# Side-chain swaps in a nanobody against a coil containing protein from Pseudomonadota

Target, a coil containing protein from Pseudomonadota: MDERLQKQRAVTEKLILEAASKIEGSTGFTEHKEFIVRNELGLALDALADYGKHCEVNADYWHLLKKAAEVMGLKEQVKEFRRKRQLARASAIQPGIQPDEPASGGSAG

Starting nanobody, numbered sequentially along the chain rather than by an antibody scheme: QVQLQESGGGLVQPGGSLRLSCAASGTVYPNGLMGWYRQAPGKERELVASILGRSLTRYAESVEGRFTISRDNVKNTLYLQMNSLKPEDTAMYYCRDVFTKSWGQGTQVTVSS

Predicted structure:
Amino acid sequence: MDERLQKQRAVTEKLILEAASKIEGSTGFTEHKEFIVRNELGLALDALADYGKHCEVNADYWHLLKKAAEVMGLKEQVKEFRRKRQLARASAIQPGIQPDEPASGGSAG
Amino acid sequence: QVQLQESGGGLVQPGGSLRLSCAASGTVYPNGLMGWYRQAPGKERELVASILGRSLTRYAESVEGRFTISRDNVKNTLYLQMNSLKPEDTAMYYCRDVFTKSWGQGTQVTVSS
Repeated sequence: MDERLQKQRAVTEKLILEAASKIEGSTGFTEHKEFIVRNELGLALDALADYGKHCEVNADYWHLLKKAAEVMGLKEQVKEFRRKRQLARASAIQPGIQPDEPASGGSAG
Repeated sequence: QVQLQESGGGLVQPGGSLRLSCAASGTVYPNGLMGWYRQAPGKERELVASILGRSLTRYAESVEGRFTISRDNVKNTLYLQMNSLKPEDTAMYYCRDVFTKSWGQGTQVTVSS
């Protein structure tokens, strides 16, 4: 039995669940849970990334997705999540007024 | 909400090919996570293929190498090219937009010898 692969899957699932916990108050998006139950962690990651494209999430969210992608060996997604994290960090520097976006003031999407 | 309309199903012989289309309308978000699912009678619906963005694709093991998912963001249309079809691929095929929780009504694919 390959204990290392089992550990990698467990680490990935934990990171995905931790990221999902940051959007738990958003009742409109639960598809990542379905994919986690079915042990389809790549799809769970994709669903959470898709959510972050539609709705505002913080840098910690993208950081967790980046770490999950790293464990999964998903090089292109690591690059994308790193970029998203950097953008979210720039917005957080001004907690009441975001530097490049927030005249709208609404949810992304 | 987004509305999804599948087309392109039909009756085909084993080894044949079909191309499914899913036209999306309404509140369409380009490059979102979409997928094709299938359900045979008496079985659970299963993922066949998914795409996020332009080219981040995933496939069920049973169809990898035979099926290709793609999208056209100008036409808001999702495609499934199905080659080397087998009787086991017989099912109702559904298009899904994951973010909006939307499903199409389905298109039947029947592969019979």

All structures and binding effects described here were computed, and none was measured.

## Step 1. T100S

The CDR3 swap T100S increased predicted affinity over the starting design, and the variant became the current lead. Serine keeps the hydroxyl of threonine but lacks its methyl group. Neither residue made steady contact with the target, so the contacts did not explain the gain.

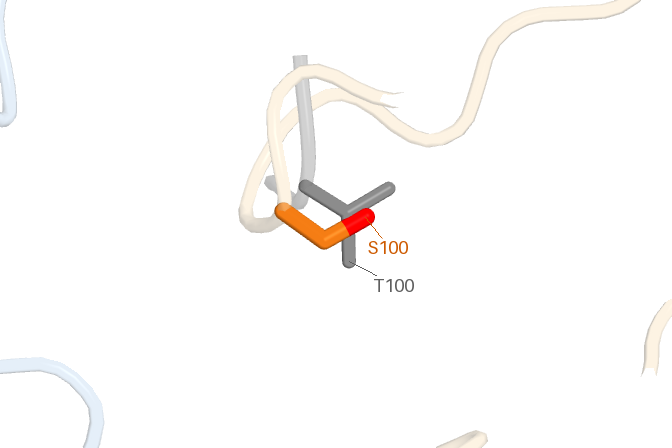
Close-up of T100S, with the old side chain gray and the new one orange; target residues, blue in the close-ups, are too distant to appear here. Each close-up shows one of several predicted models, with close polar atoms joined by dashes; some don't hold up in repeat predictions, and the text doesn't count them.

## Step 2. R58T/F99T

With R58T/F99T, predicted affinity fell sharply, and the current lead was kept. In CDR2, R58 had formed a salt bridge with target D46, hydrogen-bonded to Q77 and the G42 backbone, and lain against G42, L43 and D46. In CDR3, F99 had rested against target F29, Y51, H54 and C55. The variant had no reliable binding geometry, and this step could not apportion the loss between the swaps.

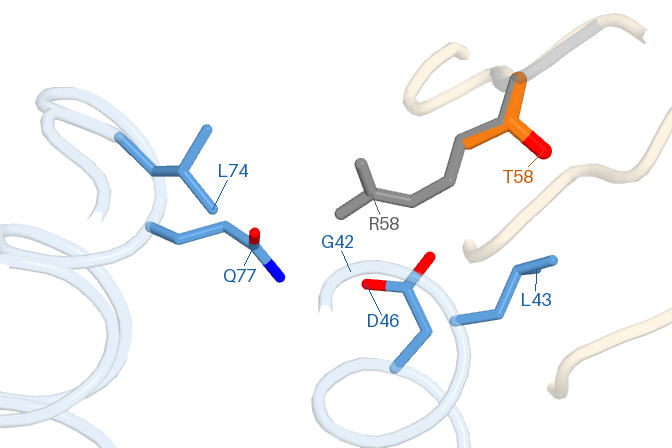
R58T, overlaid on the earlier pose, with target G42, L43, D46 and Q77.

## Step 3. L33Y

L33Y, in CDR1, caused a large decrease in predicted affinity and was discarded. L33 had fitted against the target helix at D46, A47 and D50, with a backbone hydrogen bond to D50. The tyrosine variant could not be placed with confidence, perhaps because its ring was too bulky for a site so close to the helix.

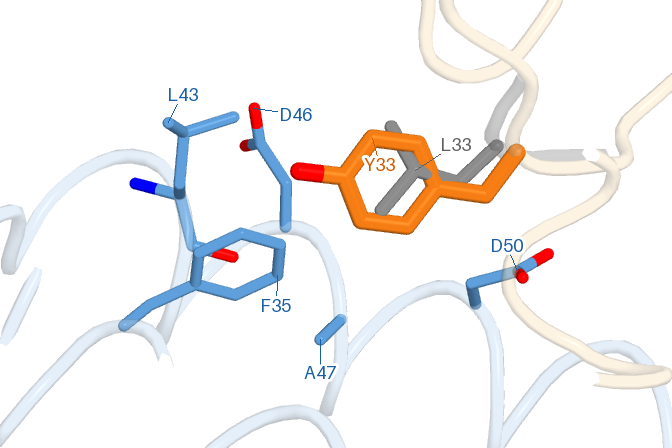
L33Y, overlaid on the earlier pose, with target D46, A47 and D50.

## Step 4. F99I

Predicted affinity dropped steeply with F99I, leaving the current lead unchanged. The phenylalanine had occupied a largely aromatic patch formed by target F29, Y51, H54 and C55, whereas no dependable pose emerged with isoleucine. Both side chains are hydrophobic, which suggested that the patch also needed the reach or flat face of a ring.

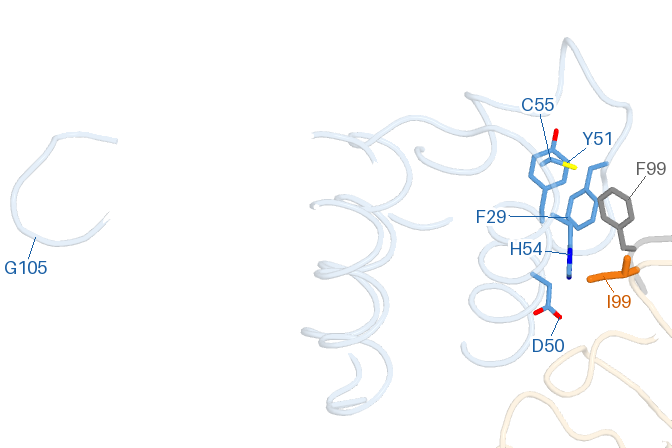
F99I with target F29, Y51, H54 and C55.

## Step 5. F99W

F99W lowered predicted affinity and was not retained. Tryptophan touched the same target residues as phenylalanine, F29, Y51, H54 and C55, and nanobody R45 gained a backbone hydrogen bond to target R38. These contacts did not account for the decrease. An aromatic side chain seemed able to preserve the binding mode, although the larger indole may have fitted less comfortably.

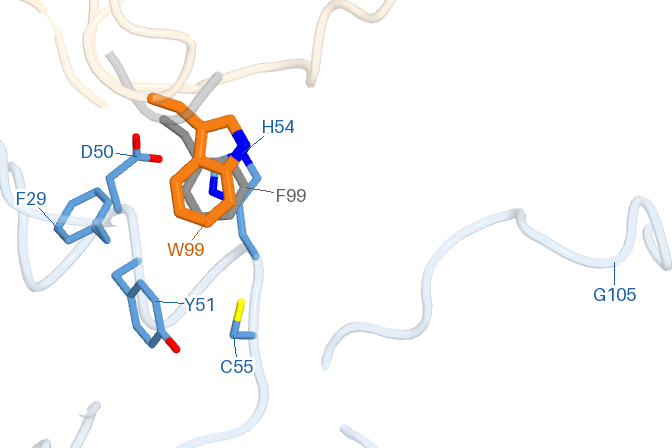
F99W with target F29, Y51, H54 and C55.

## Step 6. R58S

R58S greatly decreased predicted affinity, so the current lead stood. Arginine had paired with target D46 while reaching Q77 and the G42 backbone. Serine is uncharged and probably too short to span these partners, and without the arginine the position of the nanobody became uncertain.

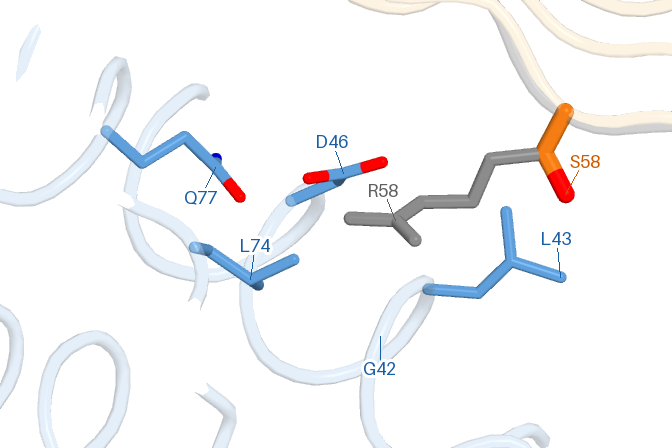
R58S, overlaid on the earlier pose, with target G42, L43, D46 and Q77.

## Step 7. L33K/R96A

The pair L33K/R96A brought a large decrease in predicted affinity and was dropped. One swap put a charge where leucine had lain against target D46, A47 and D50, and the other removed the CDR3 arginine that formed a salt bridge with target E34. Lysine might seem suited to the nearby aspartates, yet no convincing complex resulted. Either swap, or both, could have been responsible.

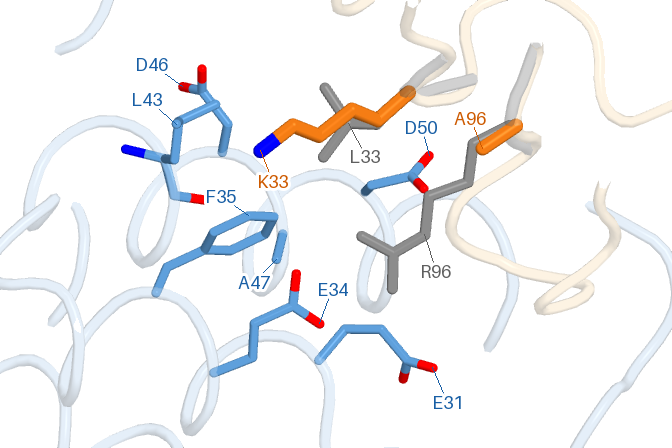
L33K/R96A, overlaid on the earlier pose, with target E34, D46, A47 and D50.

## Step 8. Y29F

Predicted affinity was far lower with the CDR1 swap Y29F, and the tyrosine was kept. Nanobody Y29 had leaned on target H54 and on P102, near the target's C-terminus. Removing only its hydroxyl left the pose unresolved. Because no hydrogen bond from that group to the target had been seen, the contacts offered no clear reason for so large an effect.

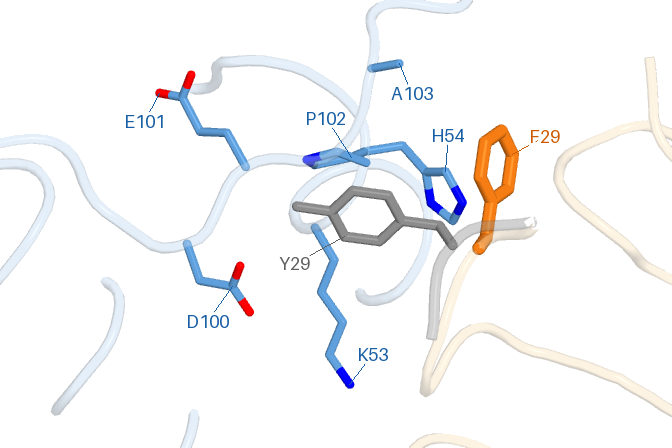
Y29F, overlaid on the earlier pose, with target K53, H54 and P102.

## Step 9. L52F

L52F, in CDR2, reduced predicted affinity severely and was set aside. L52 had sat against target D46 and D50, one helical turn apart, on the same stretch that met nanobody L33. The variant yielded no trustworthy pose. A rigid phenyl ring may have crowded a surface that leucine could follow closely.

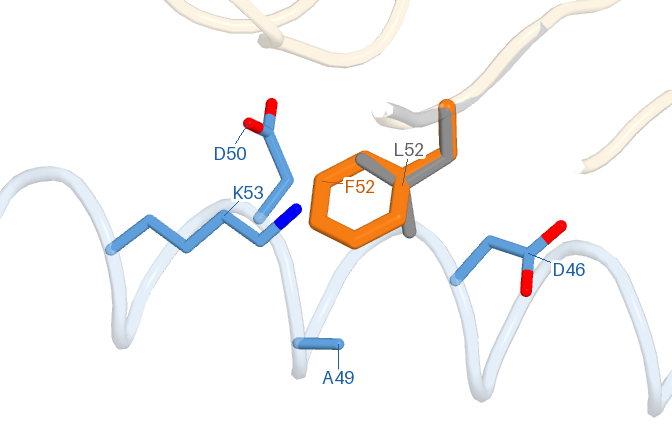
L52F, overlaid on the earlier pose, with target D46, A49, D50 and K53.

## Step 10. L56I/R58S

For L56I/R58S, predicted affinity decreased heavily, and neither swap was carried forward. L56, in CDR2, had touched target Q77, which was also a hydrogen-bond partner of nanobody R58. The variant lacked a well-defined pose, but so had R58S alone, and little could therefore be learned about isoleucine at position 56.

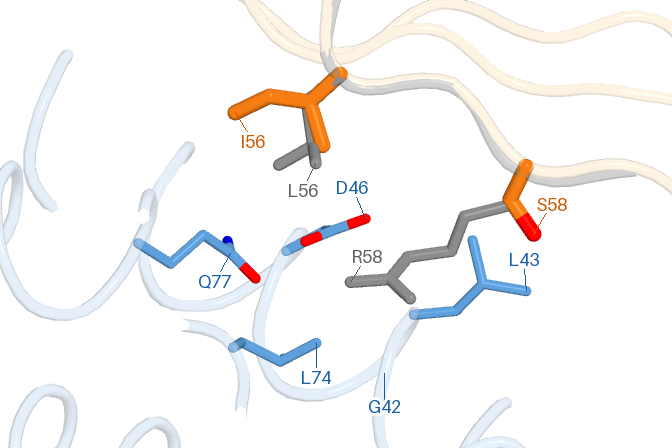
L56I/R58S, overlaid on the earlier pose, with target G42, D46, L74 and Q77.

## Step 11. R58L

A large fall in predicted affinity followed R58L, and the current lead remained in place. Leucine could in principle have replaced some of the arginine's nonpolar contact with target G42 and L43, but it could supply neither the salt bridge to D46 nor the side-chain hydrogen bonds. No credible pose was found, suggesting that nonpolar bulk was not enough.

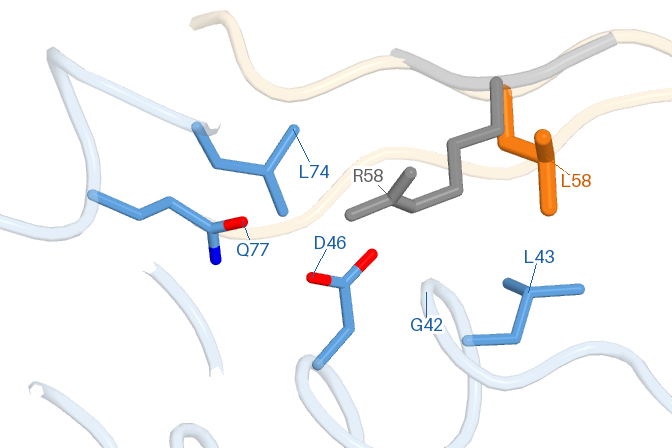
R58L, overlaid on the earlier pose, with target G42, L43, D46 and Q77.

## Step 12. F99T

On its own, F99T sharply decreased predicted affinity and was rejected. Small, polar threonine was presumably unable to cover target F29, Y51, H54 and C55, and the complex lost its defined arrangement, as it had with isoleucine. This swap alone was thus sufficient to produce a loss like that of step 2.

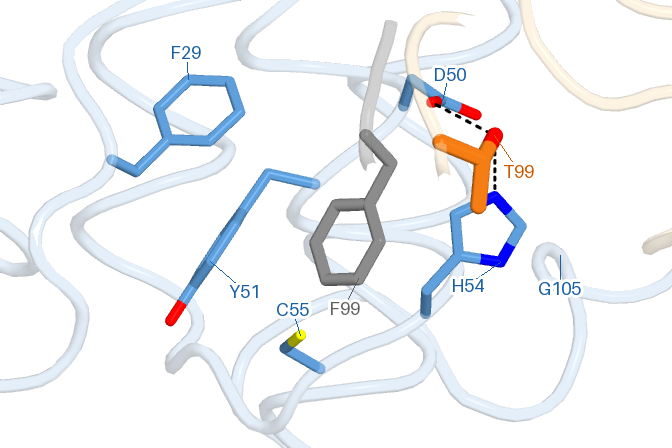
F99T with target F29, Y51, H54 and C55.

## Step 13. Y29S/L33Y

Y29S/L33Y left predicted affinity far below that of the current lead and was abandoned. It removed the ring that had met target H54 and P102, and added one where leucine had met D46, A47 and D50. The pose was uncertain. Since L33Y alone had had a similar effect, the contribution of serine could not be separated.

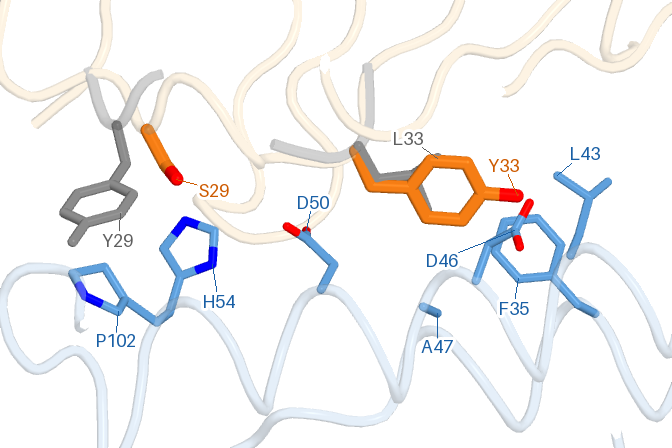
Y29S/L33Y, overlaid on the earlier pose, with target D46, A47, D50, H54 and P102.

## Step 14. R58N

Predicted affinity decreased steeply with R58N, and arginine was retained. Asparagine can donate hydrogen bonds, but it is neutral and much shorter than the side chain that had linked target G42, D46 and Q77. Like serine and leucine, it gave no reliable pose, which pointed to a need for length, positive charge or both.

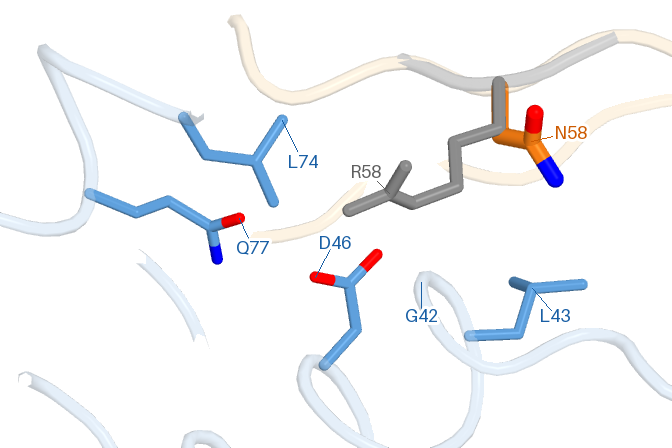
R58N, overlaid on the earlier pose, with target G42, L43, D46 and Q77.

## Step 15. K101E

The CDR3 charge reversal K101E produced a large decrease in predicted affinity and was not adopted. K101 had hydrogen-bonded to the backbone of target G28 and lain along E31. The glutamate variant could not be positioned dependably, plausibly because it lost the donor group and brought a negative charge up to an acidic residue.

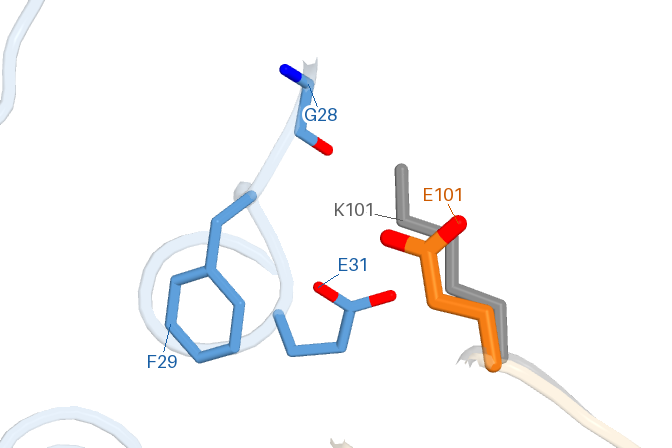
K101E, overlaid on the earlier pose, with target G28, F29 and E31.

## Step 16. Y29F/N31I

With Y29F/N31I, predicted affinity dropped a long way, so the current lead was unchanged. In CDR1, Y29 had contacted target H54 and P102, while N31 had only grazed K53. No settled binding mode emerged. Y29F had already behaved this way alone, so isoleucine evidently did not rescue it, but its own effect remained unknown.

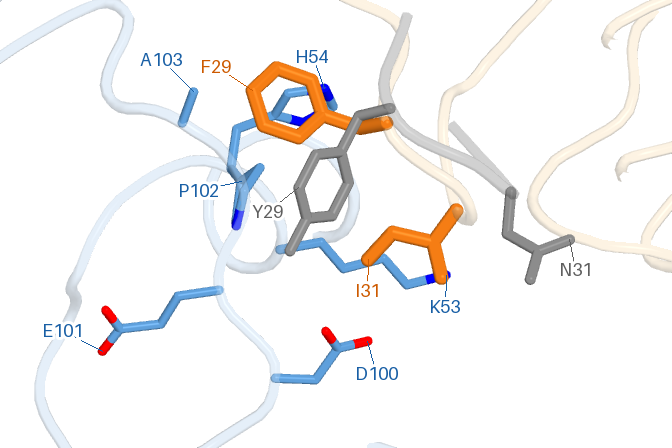
Y29F/N31I, overlaid on the earlier pose, with target K53, H54 and P102.

## Step 17. G32R

G32R, in CDR1, raised predicted affinity, and the variant, which also carried T100S, became the current lead. Glycine had made only marginal contact with target D50. Arginine formed a salt bridge with D50, and both hydrogen-bonded to H54 and rested against it. The gain probably came from placing a long, positive side chain beside an acidic residue, at a position that had previously offered no side chain at all.

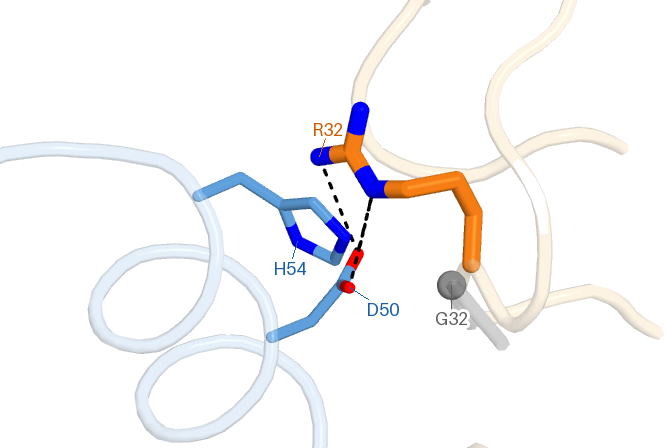
G32R with target D50 and H54.

## Step 18. N31D/L56T

Predicted affinity increased with N31D/L56T, and both swaps were carried forward. N31 had brushed target D50, and D31 lightly touched D50 and K53, while T56 kept the contact with Q77 that leucine had made. Elsewhere, nanobody L33 lost a contact with target L43, and K101 lost its hydrogen bond to the G28 backbone. Aspartate may have complemented K53, and threonine may have suited polar Q77, but the contacts did not clearly explain the gain, and neither swap was tested alone.

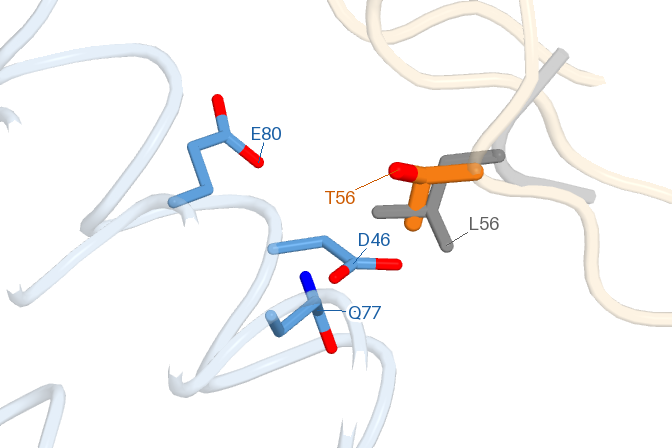
L56T with target D46, Q77 and E80.

## The final design and what the target favored

The best design overall carried N31D/G32R/L56T/T100S, and its predicted affinity was far higher than that of the starting nanobody, with a confidently modelled interface.

Final nanobody: QVQLQESGGGLVQPGGSLRLSCAASGTVYPDRLMGWYRQAPGKERELVASILGRSTTRYAESVEGRFTISRDNVKNTLYLQMNSLKPEDTAMYYCRDVFSKSWGQGTQVTVSS

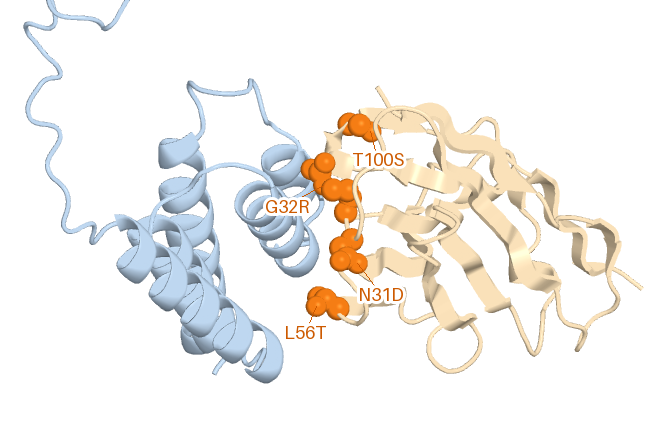
The final complex, with the target pale blue, the nanobody pale orange and the side chains that differ from the start shown as orange spheres.

The predictions favored positive side chains facing the target's acidic residues. In the final model, nanobody R58 paired with target D46, R32 with D50, R96 with E34 and K101 with E31. The evidence was strongest for R58, which also hydrogen-bonded to target G42 and Q77 and tolerated none of the replacements tried. R32 was supported by a single-swap gain and K101 by the loss on charge reversal, whereas R96 was never changed alone.

Among these charges, the predictions favored closely fitting hydrophobic residues. Leucine suited nanobody positions 33 and 52, against the target helix bearing D46 and D50. Phenylalanine was the best residue tried at position 99, where it finally rested on target F29 and Y51. Framework L47 against target L43, and V98 against E31 and F35, added contacts whose importance was not tested.

At the margins, the predictions favored keeping nanobody Y29, although it had no steady target contact in the final model, along with serine at 100 and the pairing of D31 with T56. They argued against shorter, neutral residues at 58, aromatic bulk at 33 or 52, non-aromatic residues or a larger ring at 99, and a negative charge at 101.